# Substitutions in a minibinder against a Nitrosomonas response regulator

The target, a response regulator receiver domain-containing protein from Nitrosomonas (possibly one domain of it): MTARIAHVDDDSDIREAVEQILRKNGYEVQSYVSMQDFIDSLQNDANRPDLAILDVMVESMDAGLTAYAQIHKRYPQIQTIFLTSLGDMIRPYFEDGSHEWVCIMEKPVEPVSLLATINDRLKRREK

The starting minibinder, 63 residues long: MPPRRFSRGDRRREREREIRDLESIIRFLDIFMRKFPYSEREKRRFRRAMRHLRREIRELRRQ

Folding the sequences together gives this model.
């Protein structure tokens, strides 16, 4: 059974690079230019991913996180990785066990670290 | 001779970036605290963290 990954990033070069890495490693991936496009796609259950990788830009952080809250409220089972330029500074505030639905990584992300994190998050879903 | 590593303008701009980064972290924590179903104990931890970050910002502004 192949895990399905949604990836949201407005940079086409980053979308292509992430798609290539994920597909090479056996994942099905659907990329979206914006959170709104991702939210709209979820009206069709066939588009629901097992995990979402969300690029959160500092300058649009409020909109991105607010959109994520909508998705989390409706689809709490979707595992989520936030990519942000402040990830290392933010992550310690979410490392205790009370924040199991939140995973934060700092950009730029090493492919090996991203793949390991995806695998770990998908294992949590299987419980 | 290589240029000097730090000028007063460079130090000021670096401090301003640090302050902006800390403010962004506070916004991140605040949005999570307000929009997600955290307990009151968890919200107190977020508020304590934000208070600490605000103190750091005040310290940087005094420099």
């Amino acid at each position: 059974m192949t895990a399905r990954i949604a990836h949201v990033d407005d940079d086409s070069d980053i979308r292509e690079a992430v798609e290539q890495i994920l597909r090479k490693n056996g994942y099905e991936v659907q990329s979206y230019v914006s959170m709104q496009d991702f939210i709209d796609s979820l009206q069709n259950d066939a588009n629901r991913p097992d995990l979402a990788i969300l690029d959160v830009m500092v300058e649009s952080m409020d909109a991105g996180l607010t959109a994520y809250a909508q998705i989390h409220k409706r689809y709490p089972q979707i595992q989520t990785i936030f990519l942000t330029s402040l990830g290392d500074m933010i992550r310690p505030y979410f490392e205790d066990g009370s924040h199991e639905w939140v995973c934060i990584m700092e950009k730029p992300v090493e492919p090996v670290s991203l793949l390991a994190t995806i695998n770990d998050r998908l294992k949590r879903r299987e419980k | 001779m290589p240029p000097r590593r730090f000028s007063r303008g460079d130090r000021r701009r670096e401090r301003e970036r640090e302050i902006r980064d800390l403010e962004s972290i506070i916004r991140f924590l605040d949005i999570f605290m307000r929009k997600f179903p955290y307990s009151e104990r968890e919200k107190r931890r977020f508020r304590r963290a934000m208070r600490h970050l605000r103190r750091e910002i005040r310290e940087l502004r005094r420099q």

The site is a largely hydrophobic surface that includes the target's Met61, Leu65, Tyr68, Phe82, Ile90, Tyr93 and Phe94. The binder meets it with two helices and their connecting loop. Every structure and binding outcome here is a computed prediction, with no affinity measurement behind it.

## Mutant 1

Q: What does L53Y, in the binder's second helix, do to the starting design?

A: It gives a poorer predicted binder. Leu53 only grazes the target's Tyr93. A larger aromatic side chain could reach farther, but the mutant has no reliable placement, so contacts cannot explain the loss.

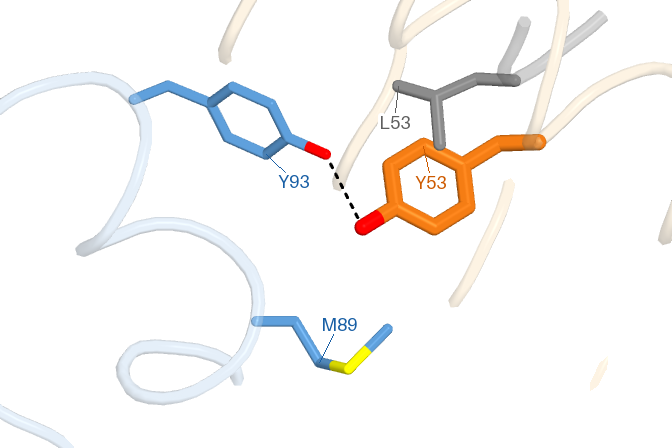
L53Y beside the target's Met89 and Tyr93, with the old side chain gray, the new one orange and target residues blue. These views use one predicted model apiece and draw its polar contacts as dashes; the description keeps to bonds found in a majority of the models.

## Mutant 2

Q: How does F32R/F46L/A49K compare with the start?

A: It is predicted to bind far more weakly. Phe32 lies against the target's Leu65, Tyr68, Phe82, Phe94 and Val102, Phe46 against Phe94 and His99, and Ala49 against Tyr93. No convincing complex forms. Burying arginine among hydrophobic groups is a plausible cost, although the three substitutions cannot be separated.

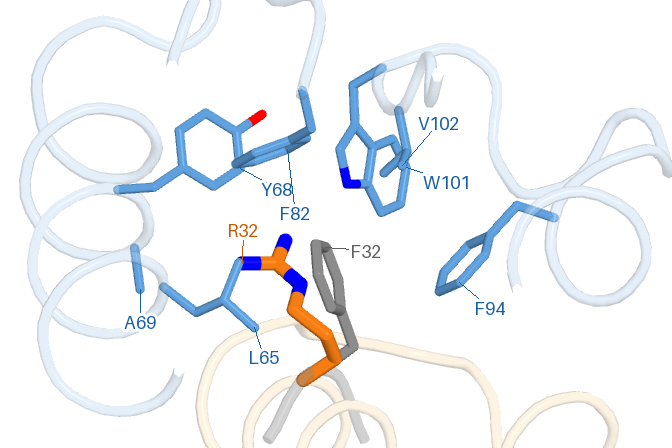
F32R laid onto the earlier design's pose, near the target's Leu65, Tyr68, Phe82, Phe94 and Val102.

## Mutant 3

Q: What follows from K35T, at the end of the binder's first helix?

A: The mutant comes out behind in the prediction. Lys35 merely brushes the target's Thr66 and Ala69, so there is little contact to lose, yet the binding mode becomes uncertain. Threonine branches at its beta carbon, which may suit this helical position poorly.

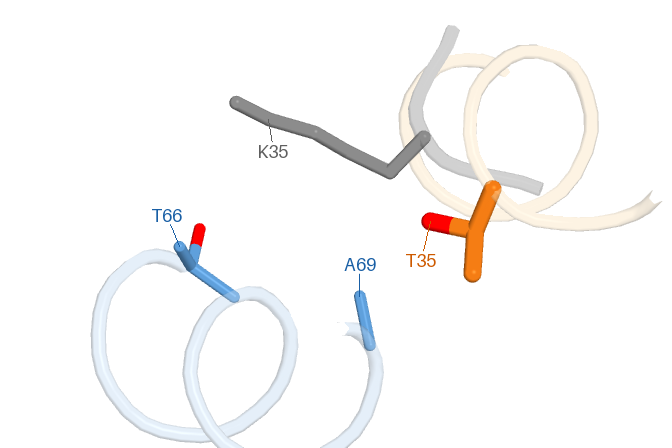
K35T with the target's Thr66 and Ala69.

## Mutant 4

Q: How does L29F, in the first helix, fare?

A: It is much less likely to bind, by the model. Leu29 rests on the target's Tyr93 and Phe94. Phenylalanine is just as suited to hydrophobic surroundings, but the mutant finds no dependable pose. Its bulkier ring may not fit the interface as currently arranged.

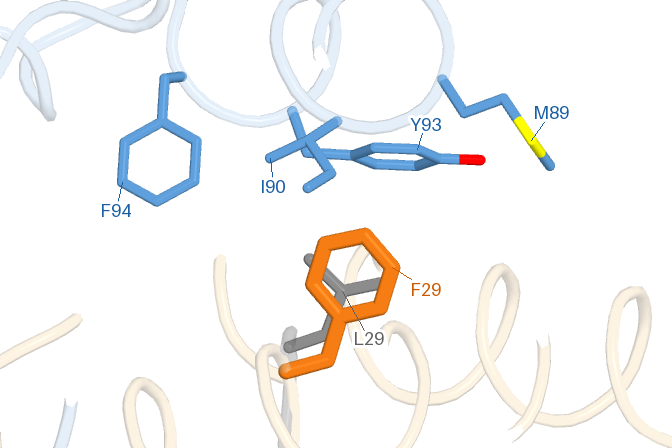
L29F near the target's Met89, Ile90, Tyr93 and Phe94.

## Mutant 5

Q: What is the effect of adding a hydroxyl with F28Y?

A: This is expected to reduce affinity sharply. The binder's Phe28 nestles among the target's Met61, Leu65, Ile90, Phe94 and Ile104, and the tyrosine version cannot be placed with confidence. A buried hydroxyl needs room and a hydrogen-bond partner, and this pocket probably offers neither.

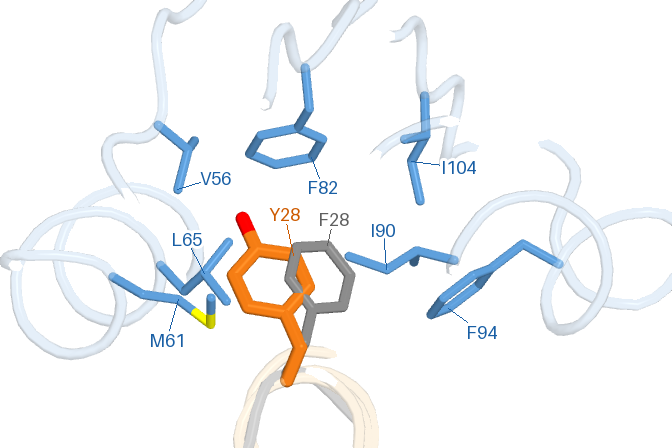
F28Y laid onto the earlier design's pose, among the target's Met61, Leu65, Phe82, Ile90, Phe94 and Ile104.

## Mutant 6

Q: How does K35S compare with the start?

A: It is a better predicted binder and becomes the running best. Ser35 keeps the light touch on the target's Thr66 and Ala69 and also skims Lys73, while the binder's Pro37 now meets the target's His72. A small, unbranched side chain may let the neighboring loop settle closer.

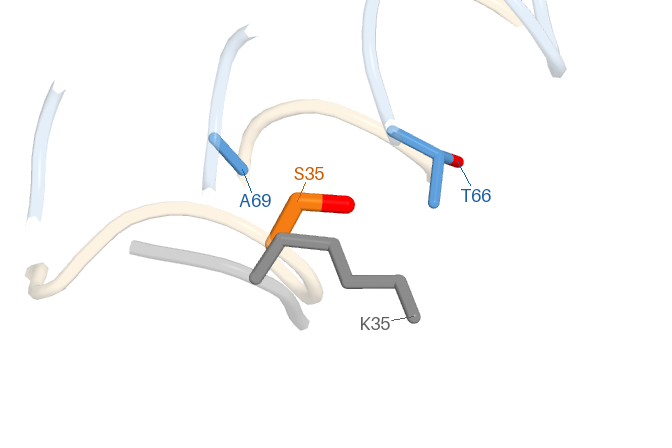
K35S with the target's Thr66 and Ala69.

## Mutant 7

Q: With Ser35 carried forward, what does R45N do in the second helix?

A: The mutant falls far behind in the prediction. Arg45 forms a salt bridge with the target's Asp96, which short, neutral asparagine cannot reproduce. No trustworthy pose remains, suggesting that this version of the interface leans on the charge pair.

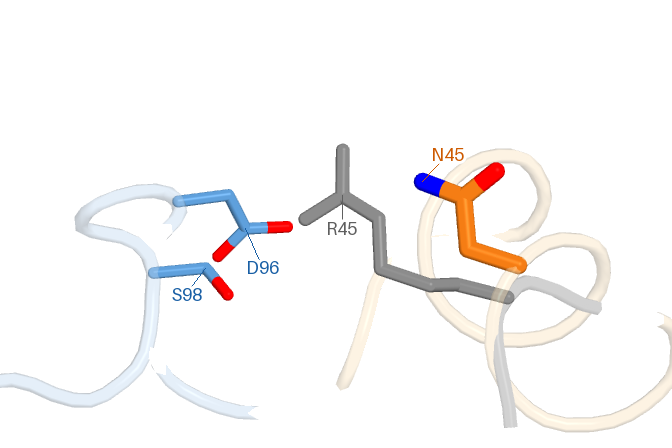
R45N near the target's Asp96 and Ser98.

## Mutant 8

Q: What happens with S24L, in the first helix?

A: It is predicted to bind more tightly, and the running best now carries S24L/K35S. Ser24 hardly reaches the target's Val58, Met61 and Leu86, whereas Leu24 sits firmly against Val58 and Leu86. Leucine probably helps by covering this hydrophobic edge, and it also favors a helix.

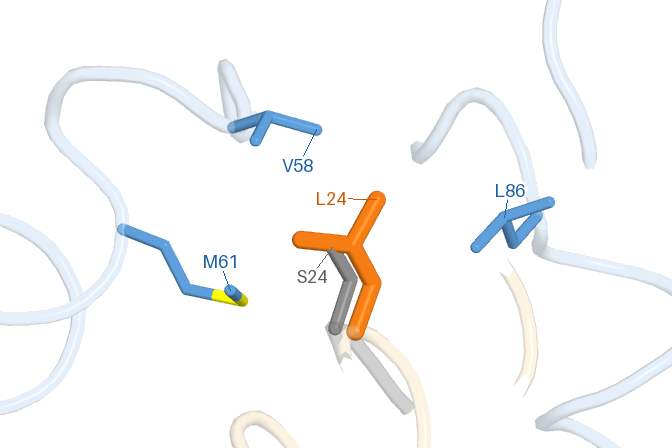
S24L beside the target's Val58, Met61 and Leu86.

## Mutant 9

Q: How does L29F fare on the S24L/K35S background?

A: It is a much poorer predicted binder than the running best. Leu29 still lies on the target's Tyr93 and Phe94, and replacing it again leaves the complex unresolved. The substitutions adopted so far apparently do not help accommodate the ring.

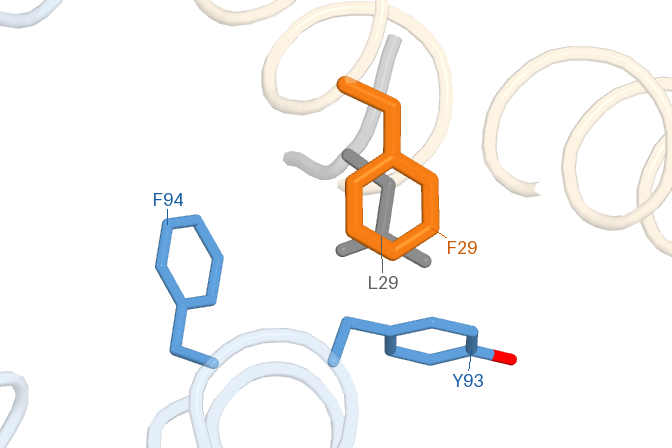
L29F against the target's Tyr93 and Phe94.

## Mutant 10

Q: What about a smaller residue at that position, L29T?

A: A large drop in affinity is expected. The model yields no settled arrangement to replace leucine's contact with the target's Tyr93 and Phe94. Threonine is shorter and more polar, so it likely covers these rings poorly.

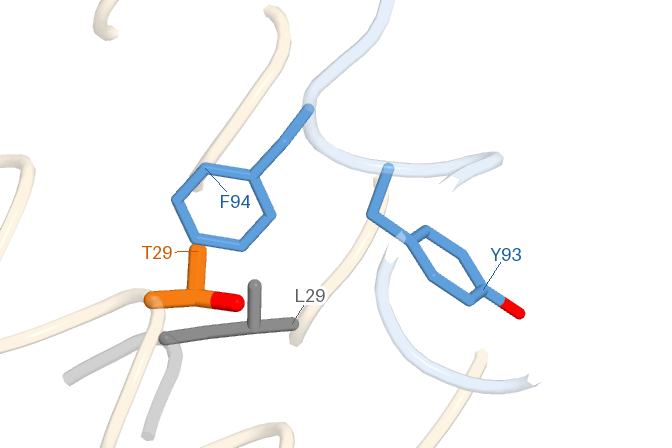
L29T against the target's Tyr93 and Phe94.

## Mutant 11

Q: What does adding a methyl group with S35T do?

A: By the model, binding becomes far less likely. Ser35 makes only glancing contact with the target's Thr66 and Ala69, and the mutant has no reliable pose to inspect. Threonine has now lost to both lysine and serine, which points to its branched shape more than its polarity.

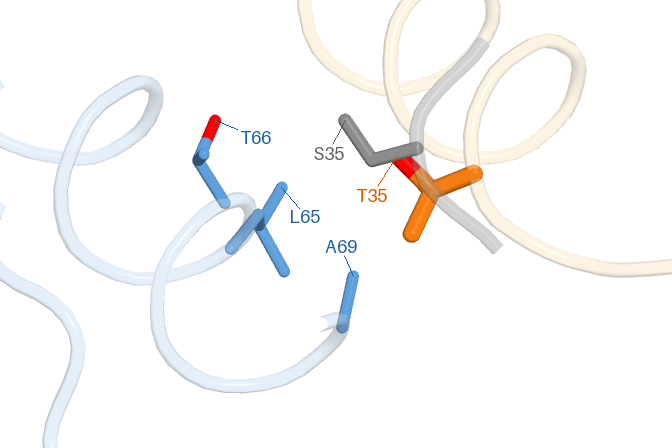
S35T near the target's Leu65, Thr66 and Ala69.

## Mutant 12

Q: How does L53Y perform on the S24L/K35S background?

A: It is predicted to bind much more weakly. Leu53 still only skims the target's Tyr93, and the tyrosine mutant again lacks a credible placement. The contacts leave this result unexplained.

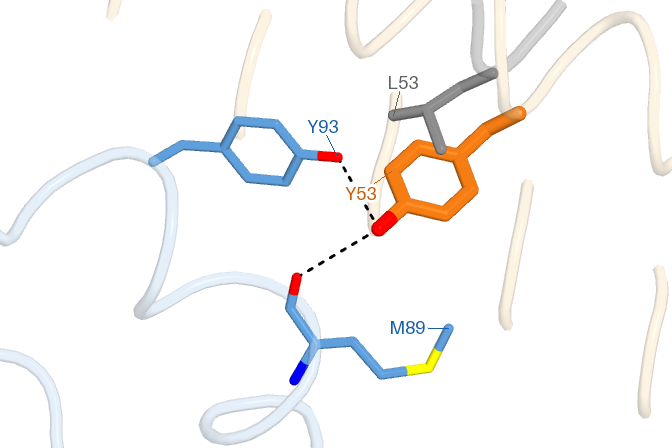
L53Y with the target's Met89 and Tyr93.

## Mutant 13

Q: What comes of L29F/Y38I/L53Y, spanning both helices and the loop?

A: It comes out ahead in the prediction, and all three substitutions join the running best. Phe29 contacts the target's Ile90 and Tyr93, where leucine met Tyr93 and Phe94. Tyr53 lies on Met89 and Tyr93 and hydrogen-bonds to the Met89 backbone. Ile38 has no persistent target contact, giving up Tyr38's packing and hydrogen bond with His99.

Elsewhere, the binder's Glu42 gains hydrogen bonds to the target's Ser98, Phe32 trades Leu65 for Ser98, and Phe28 leaves Ile104. L29F and L53Y each lose alone, so the result depends on context. Perhaps releasing His99 lets the binder shift, or the two new rings support each other; Y38I is never tested alone.

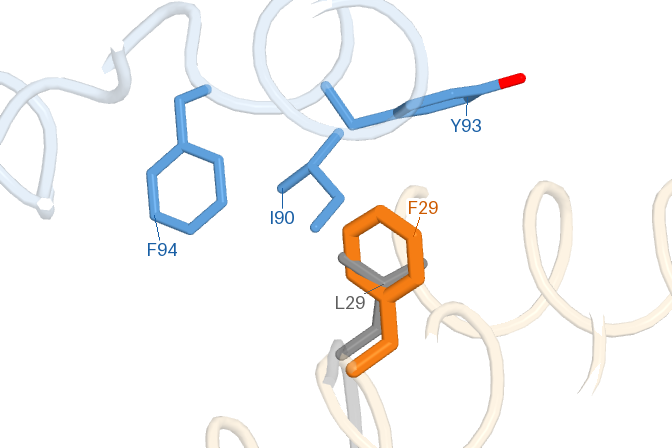
L29F beside the target's Ile90, Tyr93 and Phe94.

## Mutant 14

Q: What does R45N do on this background?

A: Predicted binding is about the same, and the running best keeps Arg45. Asparagine loses the salt bridge to the target's Asp96 and the contact with Glu95, but retains arginine's packing on Tyr93 and hydrogen bond to its backbone. The binder's Glu42 gains contact with Asp96, while Phe32 leaves Ser98. Compared with mutant 7, the second helix has other anchors, which may make the charge pair dispensable.

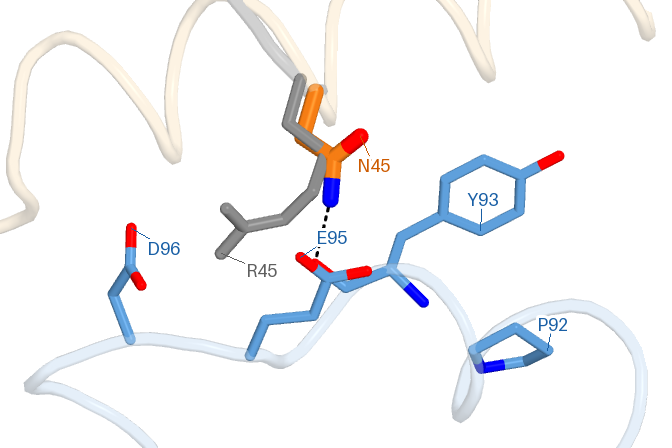
R45N near the target's Pro92, Tyr93, Glu95 and Asp96.

## Mutant 15

Q: How does F32A/F46W/Y53I compare with the running best?

A: It is a far poorer predicted binder. Phe32 covers the target's Phe94 and Ser98, Phe46 covers Tyr93 and Phe94, and Tyr53 holds Met89 and Tyr93. The mutant has no well-defined pose. Alanine could leave a cavity, tryptophan could crowd its neighbors, and isoleucine lacks the hydrogen-bonding hydroxyl, but none can be singled out.

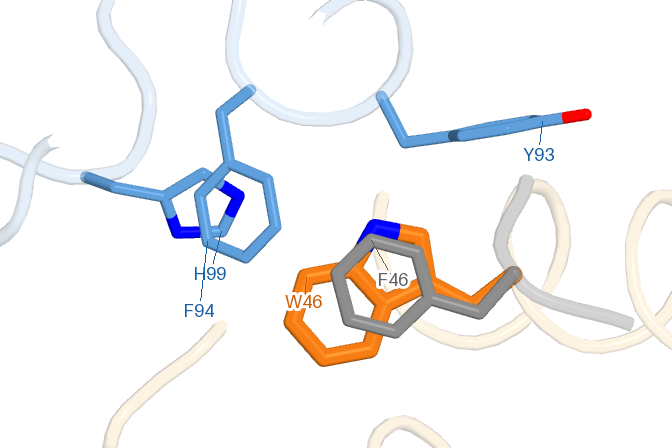
F46W near the target's Tyr93, Phe94 and His99.

## Mutant 16

Q: What is the outcome of F28D?

A: It is expected to reduce affinity greatly. Phe28 now sits among the target's Met61, Leu65, Phe82, Ile90 and Phe94, and with aspartate the model cannot place the binder securely. The likely costs are an unfilled pocket and a charge stripped of water.

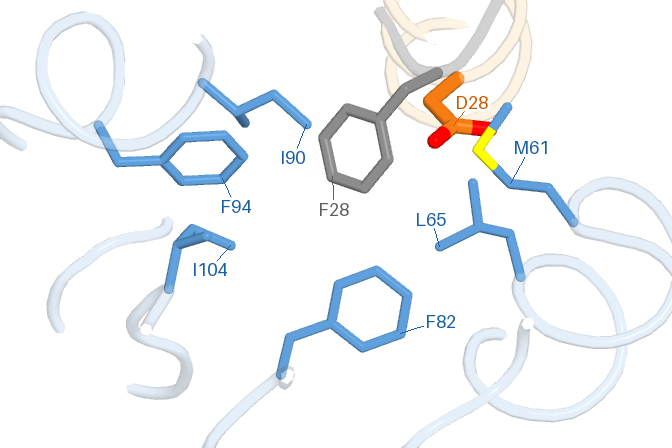
F28D laid onto the earlier design's pose, among the target's Met61, Leu65, Phe82, Ile90, Phe94 and Ile104.

## Mutant 17

Q: How does L24Y/F29I/F46K fare?

A: It comes out far behind in the prediction. Leu24 touches the target's Leu86, while Tyr24 also reaches Val58, Met61, Ser85 and Ile90 and hydrogen-bonds to Thr84 and the Ser85 backbone. Ile29 keeps Tyr93 but loses Ile90. Lys46 keeps Phe94, exchanges packing on Tyr93 for a hydrogen bond to its backbone, and forms a salt bridge with Asp96.

The binder's Phe28 gains the target's Val56, Thr84 and Ile104, but Arg45 lets go of Tyr93, and Tyr53 loses its hydrogen bond to Met89. Weaker packing around Tyr93 may outweigh the additions, though the contacts do not settle the cause.

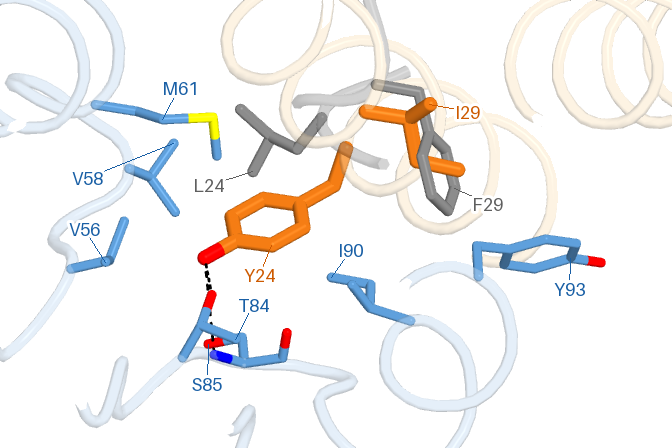
L24Y/F29I with the target's Val58, Met61, Thr84, Ser85, Ile90 and Tyr93.

## Mutant 18

Q: What does the neutral substitution F28N do?

A: The mutant is predicted to bind far more weakly. Phe28's fit against the target's Met61, Leu65, Phe82, Ile90 and Phe94 gives way to an uncertain complex. Since tyrosine, aspartate and asparagine all lose, this pocket seems to reject polar groups whether charged or not.

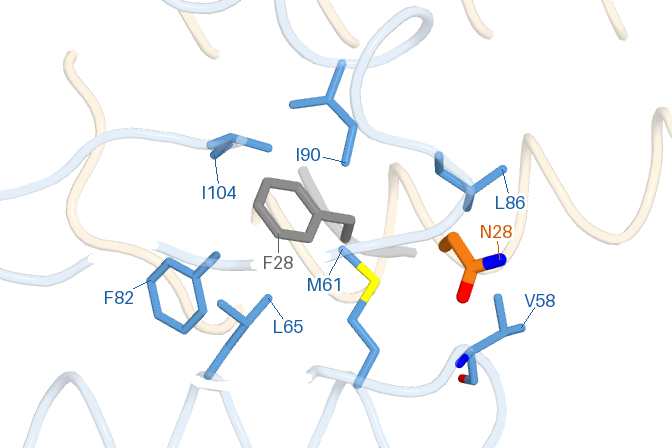
F28N laid onto the earlier design's pose, near the target's Met61, Leu65, Phe82, Ile90 and Ile104.

## The final design and what the target wants

The overall best is mutant 13, carrying S24L/L29F/K35S/Y38I/L53Y. It is a far better predicted binder than the start, and its interface is modelled with confidence.

Its sequence: MPPRRFSRGDRRREREREIRDLELIIRFFDIFMRSFPISEREKRRFRRAMRHYRREIRELRRQ

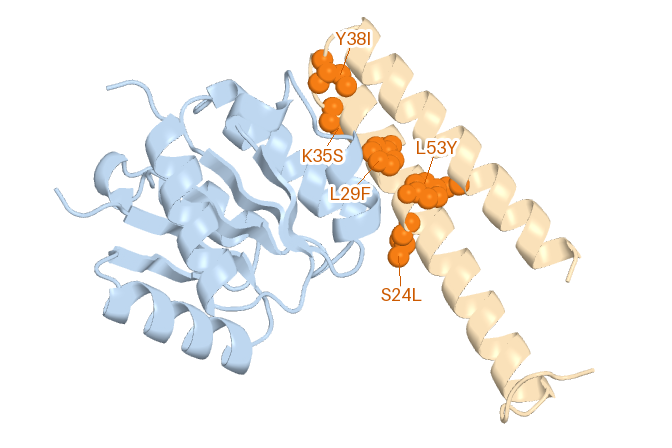
The final complex, with the target pale blue, the binder pale orange and side chains that differ from the start as orange spheres.

The predictions favor a hydrophobic core built on the binder's Phe28, which fills the pocket formed by the target's Met61, Leu65, Phe82, Ile90 and Phe94. The binder's Ile25, Ile31 and Phe36 extend that surface, though they are untested. Phe32 and Phe46 cover the target's Phe94 and seem worth keeping, although they are replaced only in combinations.

At the edges, the model prefers leucine at binder position 24, against the target's Leu86, and a small, unbranched serine at 35. Phe29 and Tyr53 suit the target's Tyr93 region when introduced together with Ile38, and neither is favored alone. The binder's Glu42 hydrogen-bonds to the target's Ser98, and Arg45 pairs with Asp96, although asparagine serves about as well at 45 in the final setting.

The predictions argue against polar or charged groups at binder position 28, threonine at 29 or 35, and collecting extra contacts at the expense of the packing around the target's Tyr93.